Engineer: The target is a methyltransferase type 11 domain-containing protein from Hyloidea, possibly just one domain of it: MTEPIDLPPADCIINVCLLDIISNDQDDFIRNLRKFSKLLKPGGHFIFIGLLGITCFTLHKEKFHMLTYNEDFVRKAFIGEGFTIDFCEVKKRTAESDLTDYKGVIFIAAHKQK

The starting binder is an antibody Fv, numbered sequentially along each chain: VH: QVQLVQSGAEVKKPGSSVKVSCKASGGFSDYLIASWVRQAPGQGLEWMGWINPATGATNYAQKFQGRVIITADESSNTAYMELNSLKSEDTAVYYCAKNFFYDPPPYDDDDLPDFNIWGQGTMVTVSS VL: DIVLTQTPLSLPVSLGDQASISCRSSQSLANEFGENSLHWYLQKPGQSPKLLIYKASNRFSGVPDRFSGSGSGTDFTLKISRVEAEDLGVYFCSQDKYGEVITFGAGTKLELK

Modelled complex:
């Protein structure tokens, strides 16, 4: 996020692969997660959908790199940033594609501790 | 380079409290945690809890929930463990440890892998 | 909590022997990429524990290559190819798979016969 947020604190944030794209490394992922956490009310919810083990994806014949992480990293990131994980599910990839190399999808529902 | 220096040994009466300090000379980073682990004489290691000094997030072992309070003062690079309602079975050496909470970055070759450094230990003796 | 069971609890050796220590976990410590959140420590008499092996098989900086870790899922082994006097002490396995709770095995004392 490049601009200050001028909105009221949120009850829920839904992230669909955004942290994967905007984060340059694991430290940056944690810093970005912390920034999103500040937008939540105490007890607010964070829904996280991410791609495990991805390194890149192809769009319009150009290759774009994404942050690579595993289930253990993302769970620890949420817990270490003061979230309680209410639900976590991993679905392993069942189809092959030349466009991306992800290994699975992770779903996390968490709430900000008070 | 990084050292964890703990406060000195203590002798306490049953029912009292103890607060052990742990100072990190190189400070705590955004992805390191301070863990507290104890070891009764002749016994194994028992994890008590951790704190993320950057966020204040804590987690405690169920056995100690309600009796232990772990805090950190980021300005002084010091973590604290307070154990209340002491009993004779709480006689132990108490260690602080600085662990990587997250996997070390695989592409950061300049970062020295200084994870899981332990303090020298603090003997706490509980006797009447 | 994830329980770690170490065997043996005491391992008498002669210097130069090969030693093997087992750690069994009540739950799989593997993530979906095959990485295992199991670590080995040595505590010498009168000292704090020191990290030897992290993530089942990686030697920590400065650890001699006579130490090796292996295993995955629930079964892990630490091996010492030729025991030296400086290797004597208590060996602990530890897990931090989900980061909420850290647990230790009971320890294996490596001692002279």

Where does it sit?

Analyst: Mainly on the target's helical stretch from E71 to E81, with nearby D27 and I30 and the loop around N70. Heavy-chain loops cover I30 and K76 through G80, while light-chain loops meet N70, R75, K76 and I79. Every structure and binding effect here is computed, not measured.

Engineer: What does the first replacement, heavy-chain Y107P, do?

Analyst: This CDR-H3 tyrosine only grazes target Q26. The variant is about level with the start as a predicted binder, so the start remains the incumbent. Proline makes no lasting contact, suggesting the ring contributes little.

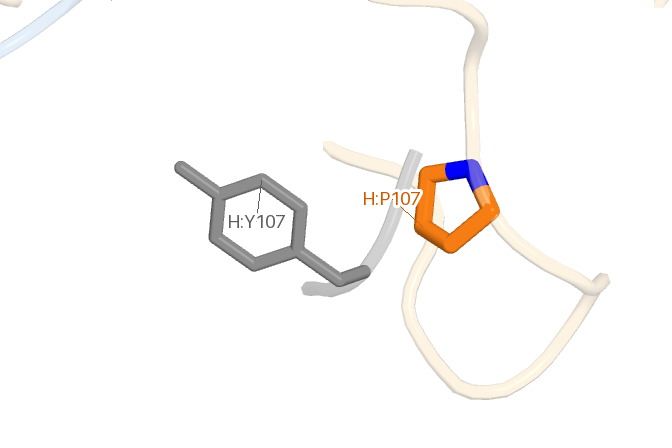
Heavy-chain Y107P, old binder overlaid on the new pose, with the old side chain gray and the new orange; target residues, blue in close-ups, are too distant to draw. The close-ups each come from a single predicted structure, whose polar contacts are dashed; the text counts only contacts that most of the models share.

Engineer: And heavy-chain A54L, in CDR-H2?

Analyst: Alanine brushes target R34. Predicted binding is essentially unchanged, and the incumbent stays. Leucine also just brushes R34, so its extra carbons probably find little to bury against.

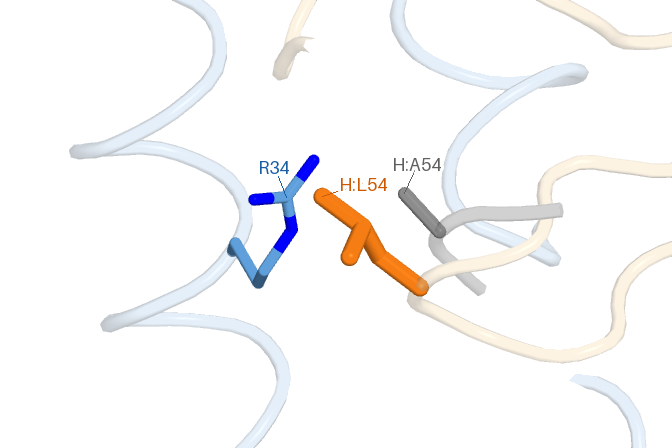
Heavy-chain A54L beside target R34.

Engineer: What about heavy-chain Y107L?

Analyst: Again the tyrosine grazing target Q26 goes. This is a better predicted binder and becomes the incumbent. Leucine has no stable target contact. Light-chain Y98 gains a backbone hydrogen bond to target D72, and light-chain F33 trades target L52 and K103 for Y69. Similar changes accompany the neutral rounds, so contacts don't explain the gain.

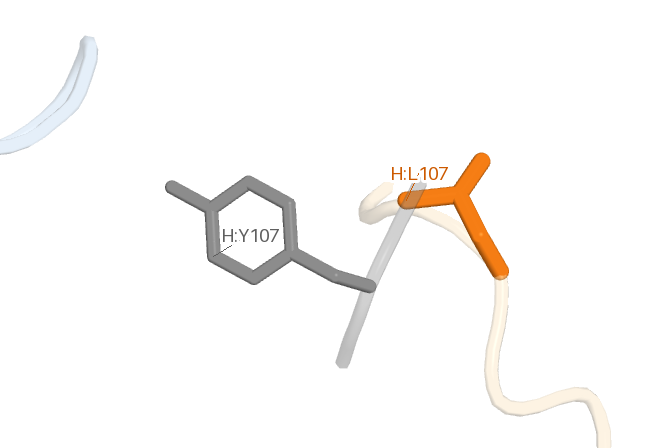
Heavy-chain Y107L, old binder overlaid on the new pose, with no target residue near enough to draw.

Engineer: How does light-chain F33H fare?

Analyst: This CDR-L1 phenylalanine lies against target G53, T68, Y69 and N70. The replacement gives a far poorer predicted binder. Histidine retains only N70, and light-chain Y98 loses its hold on target E71 and D72. A smaller, more polar ring probably covers this loop surface less well.

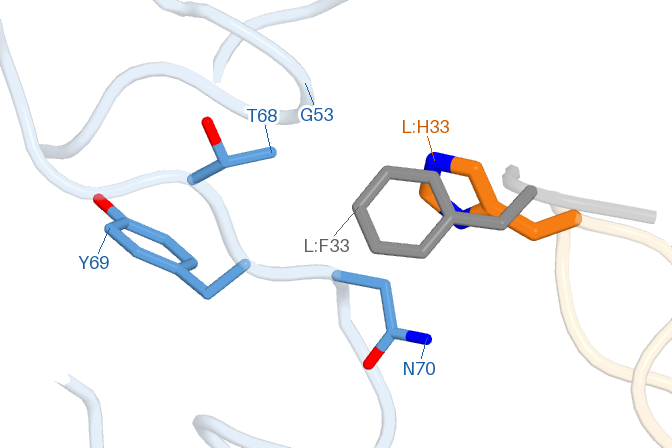
Light-chain F33H with target G53, T68, Y69 and N70.

Engineer: Suppose light-chain D96Y and G99Q come together in CDR-L3?

Analyst: D96 forms a salt bridge with target K76, and G99 lightly touches target K76 and I79. The pair makes a much poorer predicted binder, with no reliable placement on the target. Lost charge pairing or crowding could be responsible; this round cannot separate them.

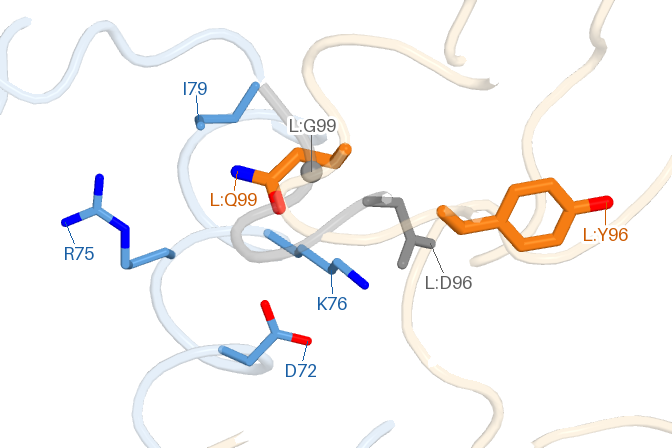
Light-chain D96Y and G99Q with target D72, R75, K76 and I79.

Engineer: And light-chain G99W alone?

Analyst: It replaces that same glycine skirting target K76 and I79. The result is a far poorer predicted binder. Tryptophan rests against K76, but heavy-chain F101 and T55 lose hydrogen bonds to target K76 and G80, respectively. Bulk may displace the neighbouring loops, or this loop may need glycine's flexibility.

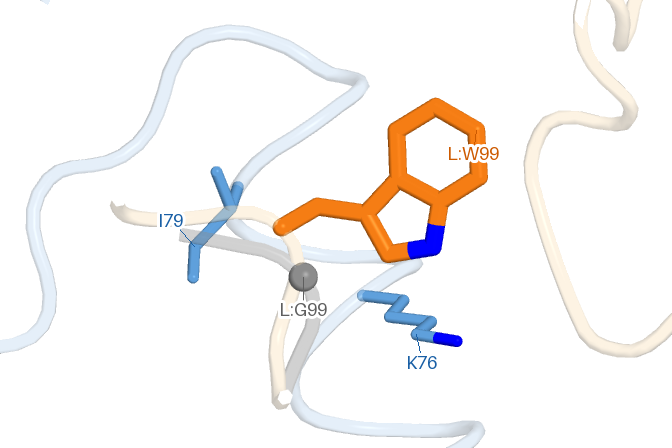
Light-chain G99W with target K76 and I79.

Engineer: What happens with heavy-chain A57H?

Analyst: This CDR-H2 alanine sits against target G80. With histidine, the design is a much poorer predicted binder, and its pose is uncertain. Glycine lets a partner approach the backbone closely, likely leaving room for a methyl group but not a ring.

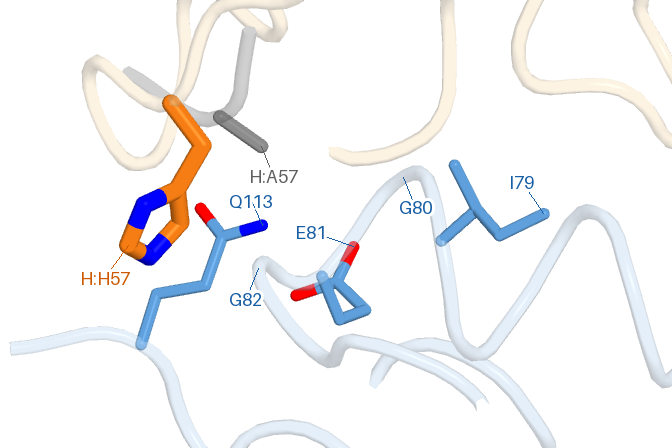
Heavy-chain A57H with target I79, G80, E81, G82 and Q113.

Engineer: And heavy-chain W50I?

Analyst: The CDR-H2 tryptophan leans on target I79. This too is a far poorer predicted binder. No dependable pose emerges. Isoleucine is hydrophobic, but presumably lacks the reach and broad face of the indole ring.

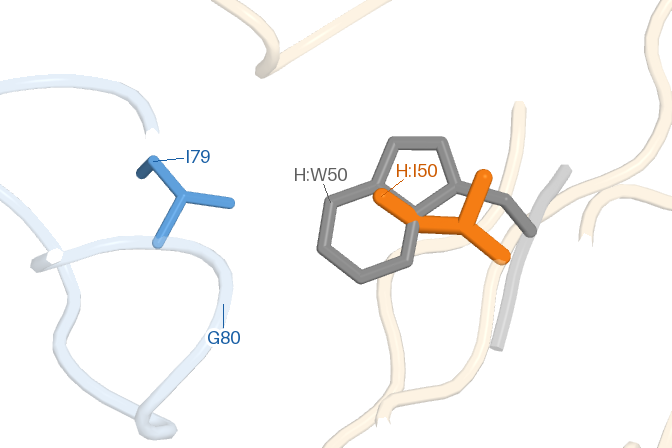
Heavy-chain W50I with target I79 and G80.

Engineer: Where does heavy-chain F101L lead?

Analyst: This CDR-H3 phenylalanine covers target K76, I79 and G80 and makes a backbone hydrogen bond to K76. Leucine yields a better predicted binder, the new incumbent. It keeps only the packing against K76, but heavy-chain T58 and light-chain D96 gain backbone hydrogen bonds to target Q113 and K76, respectively, and light-chain E32 meets target N70. Leucine's shape may let the surrounding loops settle closer.

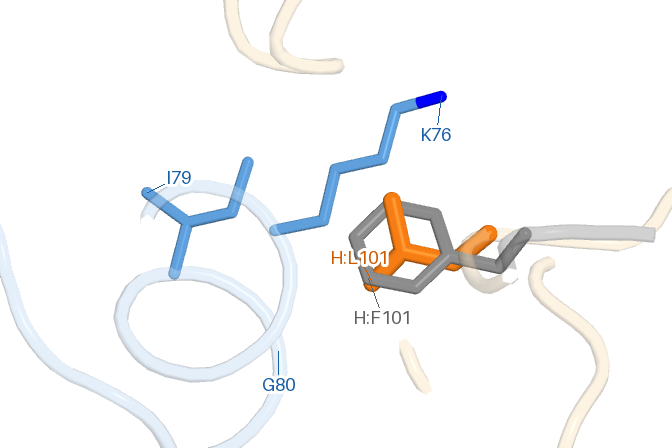
Heavy-chain F101L with target K76, I79 and G80.

Engineer: What of its neighbour, with heavy-chain Y102M?

Analyst: Tyrosine nestles among target I30, K76 and A77. Methionine makes a poorer predicted binder. It keeps those contacts and adds target F73, yet light-chain Y98 loses its hydrogen bonds to target E71 and D72. The rigid ring may hold the overall orientation better than a flexible chain.

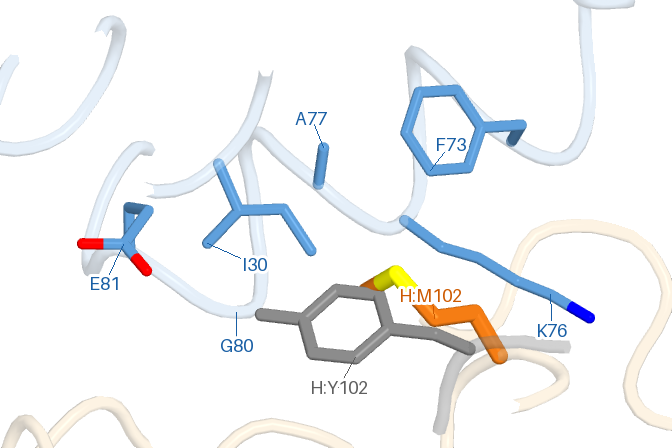
Heavy-chain Y102M with target I30, F73, K76, A77, G80 and E81.

Engineer: How about light-chain E35S with D96E?

Analyst: E35, in CDR-L1, hardly touches target N70, and D96 has a backbone hydrogen bond to target K76. The pair is neither a clearly better nor a clearly poorer predicted binder, so the incumbent stands. Serine makes no steady contact. Glutamate keeps the hydrogen bond and adds a salt bridge to K76, but light-chain K55 now lies near that lysine, and repulsion may offset the gain.

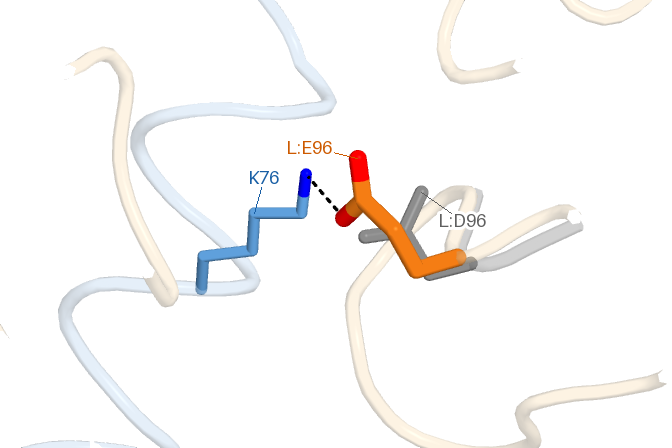
Light-chain D96E with target K76.

Engineer: What does heavy-chain W50M do?

Analyst: It removes the indole resting on target I79, and the design is a much poorer predicted binder. Methionine scarcely reaches I79, while heavy-chain A57 and T58 lose target G80 and Q113, respectively. Together with the isoleucine result, this suggests tryptophan's shape matters beyond hydrophobicity.

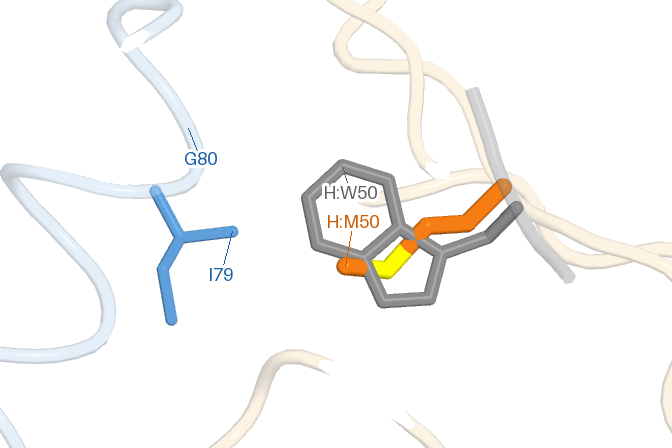
Heavy-chain W50M with target I79 and G80.

Engineer: And heavy-chain L101I plus P106T?

Analyst: L101 presses against target K76; P106, also in CDR-H3, has no regular target contact. Together they give a far poorer predicted binder. Isoleucine shifts to target I79 and G80, threonine stays out of contact, and light-chain Y98 loses its hydrogen bonds to target E71 and D72. Either branching near the backbone or losing proline's rigidity could reshape the loop.

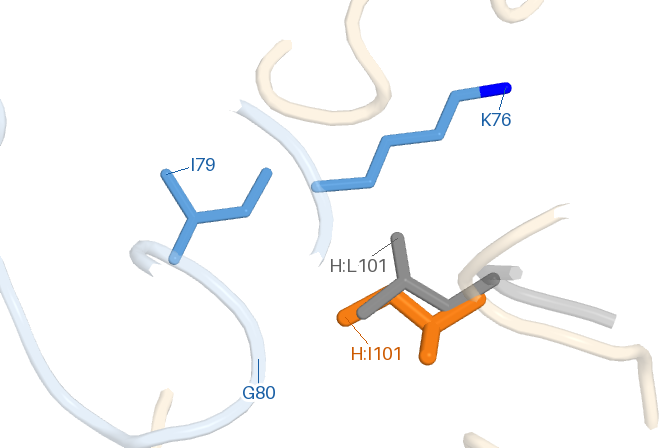
Heavy-chain L101I with target K76, I79 and G80.

Engineer: What comes of heavy-chain A57V with D103E?

Analyst: A57 rests on target G80, and D103, in CDR-H3, lies near the like-charged target D72. A much poorer predicted binder results. Valine moves to target G82, glutamate grazes target Q26, and heavy-chain T58 loses its bond to target Q113. Crowding at heavy-chain position 57 would fit the histidine result, although D103E may contribute.

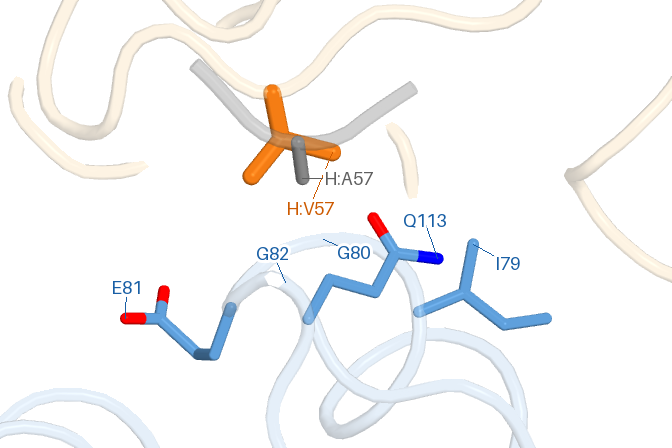
Heavy-chain A57V with target I79, G80, E81, G82 and Q113.

Engineer: And heavy-chain L32N with light-chain I102Y?

Analyst: Neither old residue, in CDR-H1 and CDR-L3 respectively, touches the target consistently. This combination is a better predicted binder and takes over as incumbent. The new residues also lack steady contacts. Heavy-chain Y31 gains a hydrogen bond to target D27, and the backbone bond to target K76 passes from light-chain D96 to heavy-chain L101. The effect is probably indirect, and neither replacement can be credited alone.

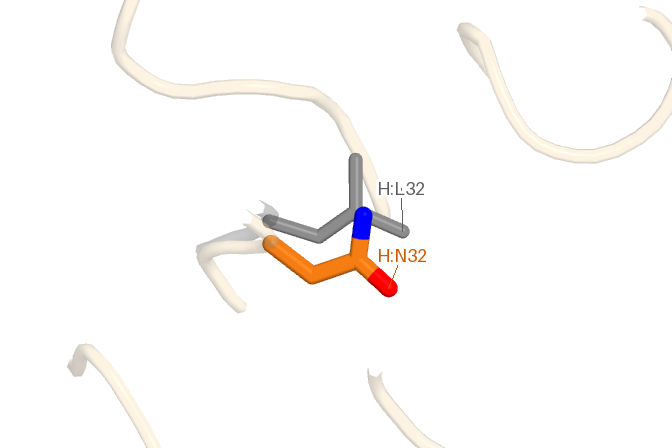
Heavy-chain L32N, with no target residue near enough to draw.

Engineer: Which design is best overall?

Analyst: That one, carrying heavy-chain L32N, F101L and Y107L with light-chain I102Y. It is a far better predicted binder than the start, though its modelled interface is only moderately confident: VH: QVQLVQSGAEVKKPGSSVKVSCKASGGFSDYNIASWVRQAPGQGLEWMGWINPATGATNYAQKFQGRVIITADESSNTAYMELNSLKSEDTAVYYCAKNFLYDPPPLDDDDLPDFNIWGQGTMVTVSS VL: DIVLTQTPLSLPVSLGDQASISCRSSQSLANEFGENSLHWYLQKPGQSPKLLIYKASNRFSGVPDRFSGSGSGTDFTLKISRVEAEDLGVYFCSQDKYGEVYTFGAGTKLELK

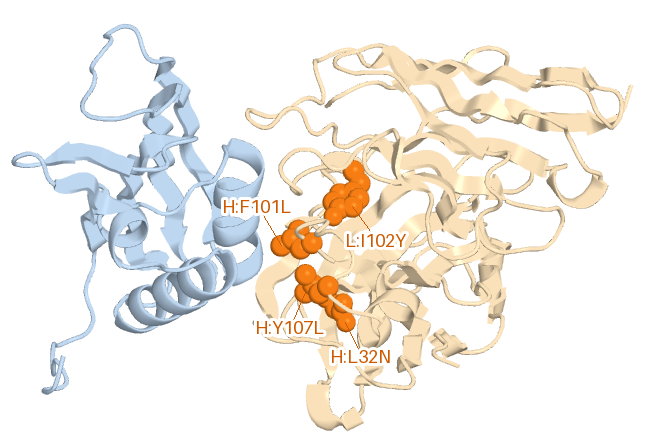
The final complex, target pale blue and binder pale orange, with side chains that differ from the start as orange spheres.

Engineer: So what does this target want from a binder?

Analyst: The predictions favor aromatic rings at heavy-chain W50 against target I79, heavy-chain Y102 among target I30, F73, K76 and A77, and light-chain F33 over target T68 to N70. They prefer leucine to phenylalanine at heavy-chain 101, beside target K76, and favor keeping heavy-chain A57 and light-chain G99 small.

Polar contacts complete the modelled interface, though most are untested by replacement. Light-chain D96 and E100 pair their negative charges with target K76 and R75, and light-chain Y98 hydrogen-bonds to target E71 and D72. Heavy-chain N52 and T55 bond to the backbone of target G80, heavy-chain T58 to target Q113, and heavy-chain Y31 to target D27.

The predictions argue against swapping the rings at heavy-chain 50 and 102 or light-chain 33 for smaller or floppier side chains, and against adding bulk where the loops approach target K76 to G80 most closely. Positions outside direct contact, such as heavy-chain 107, offer room for predicted gains.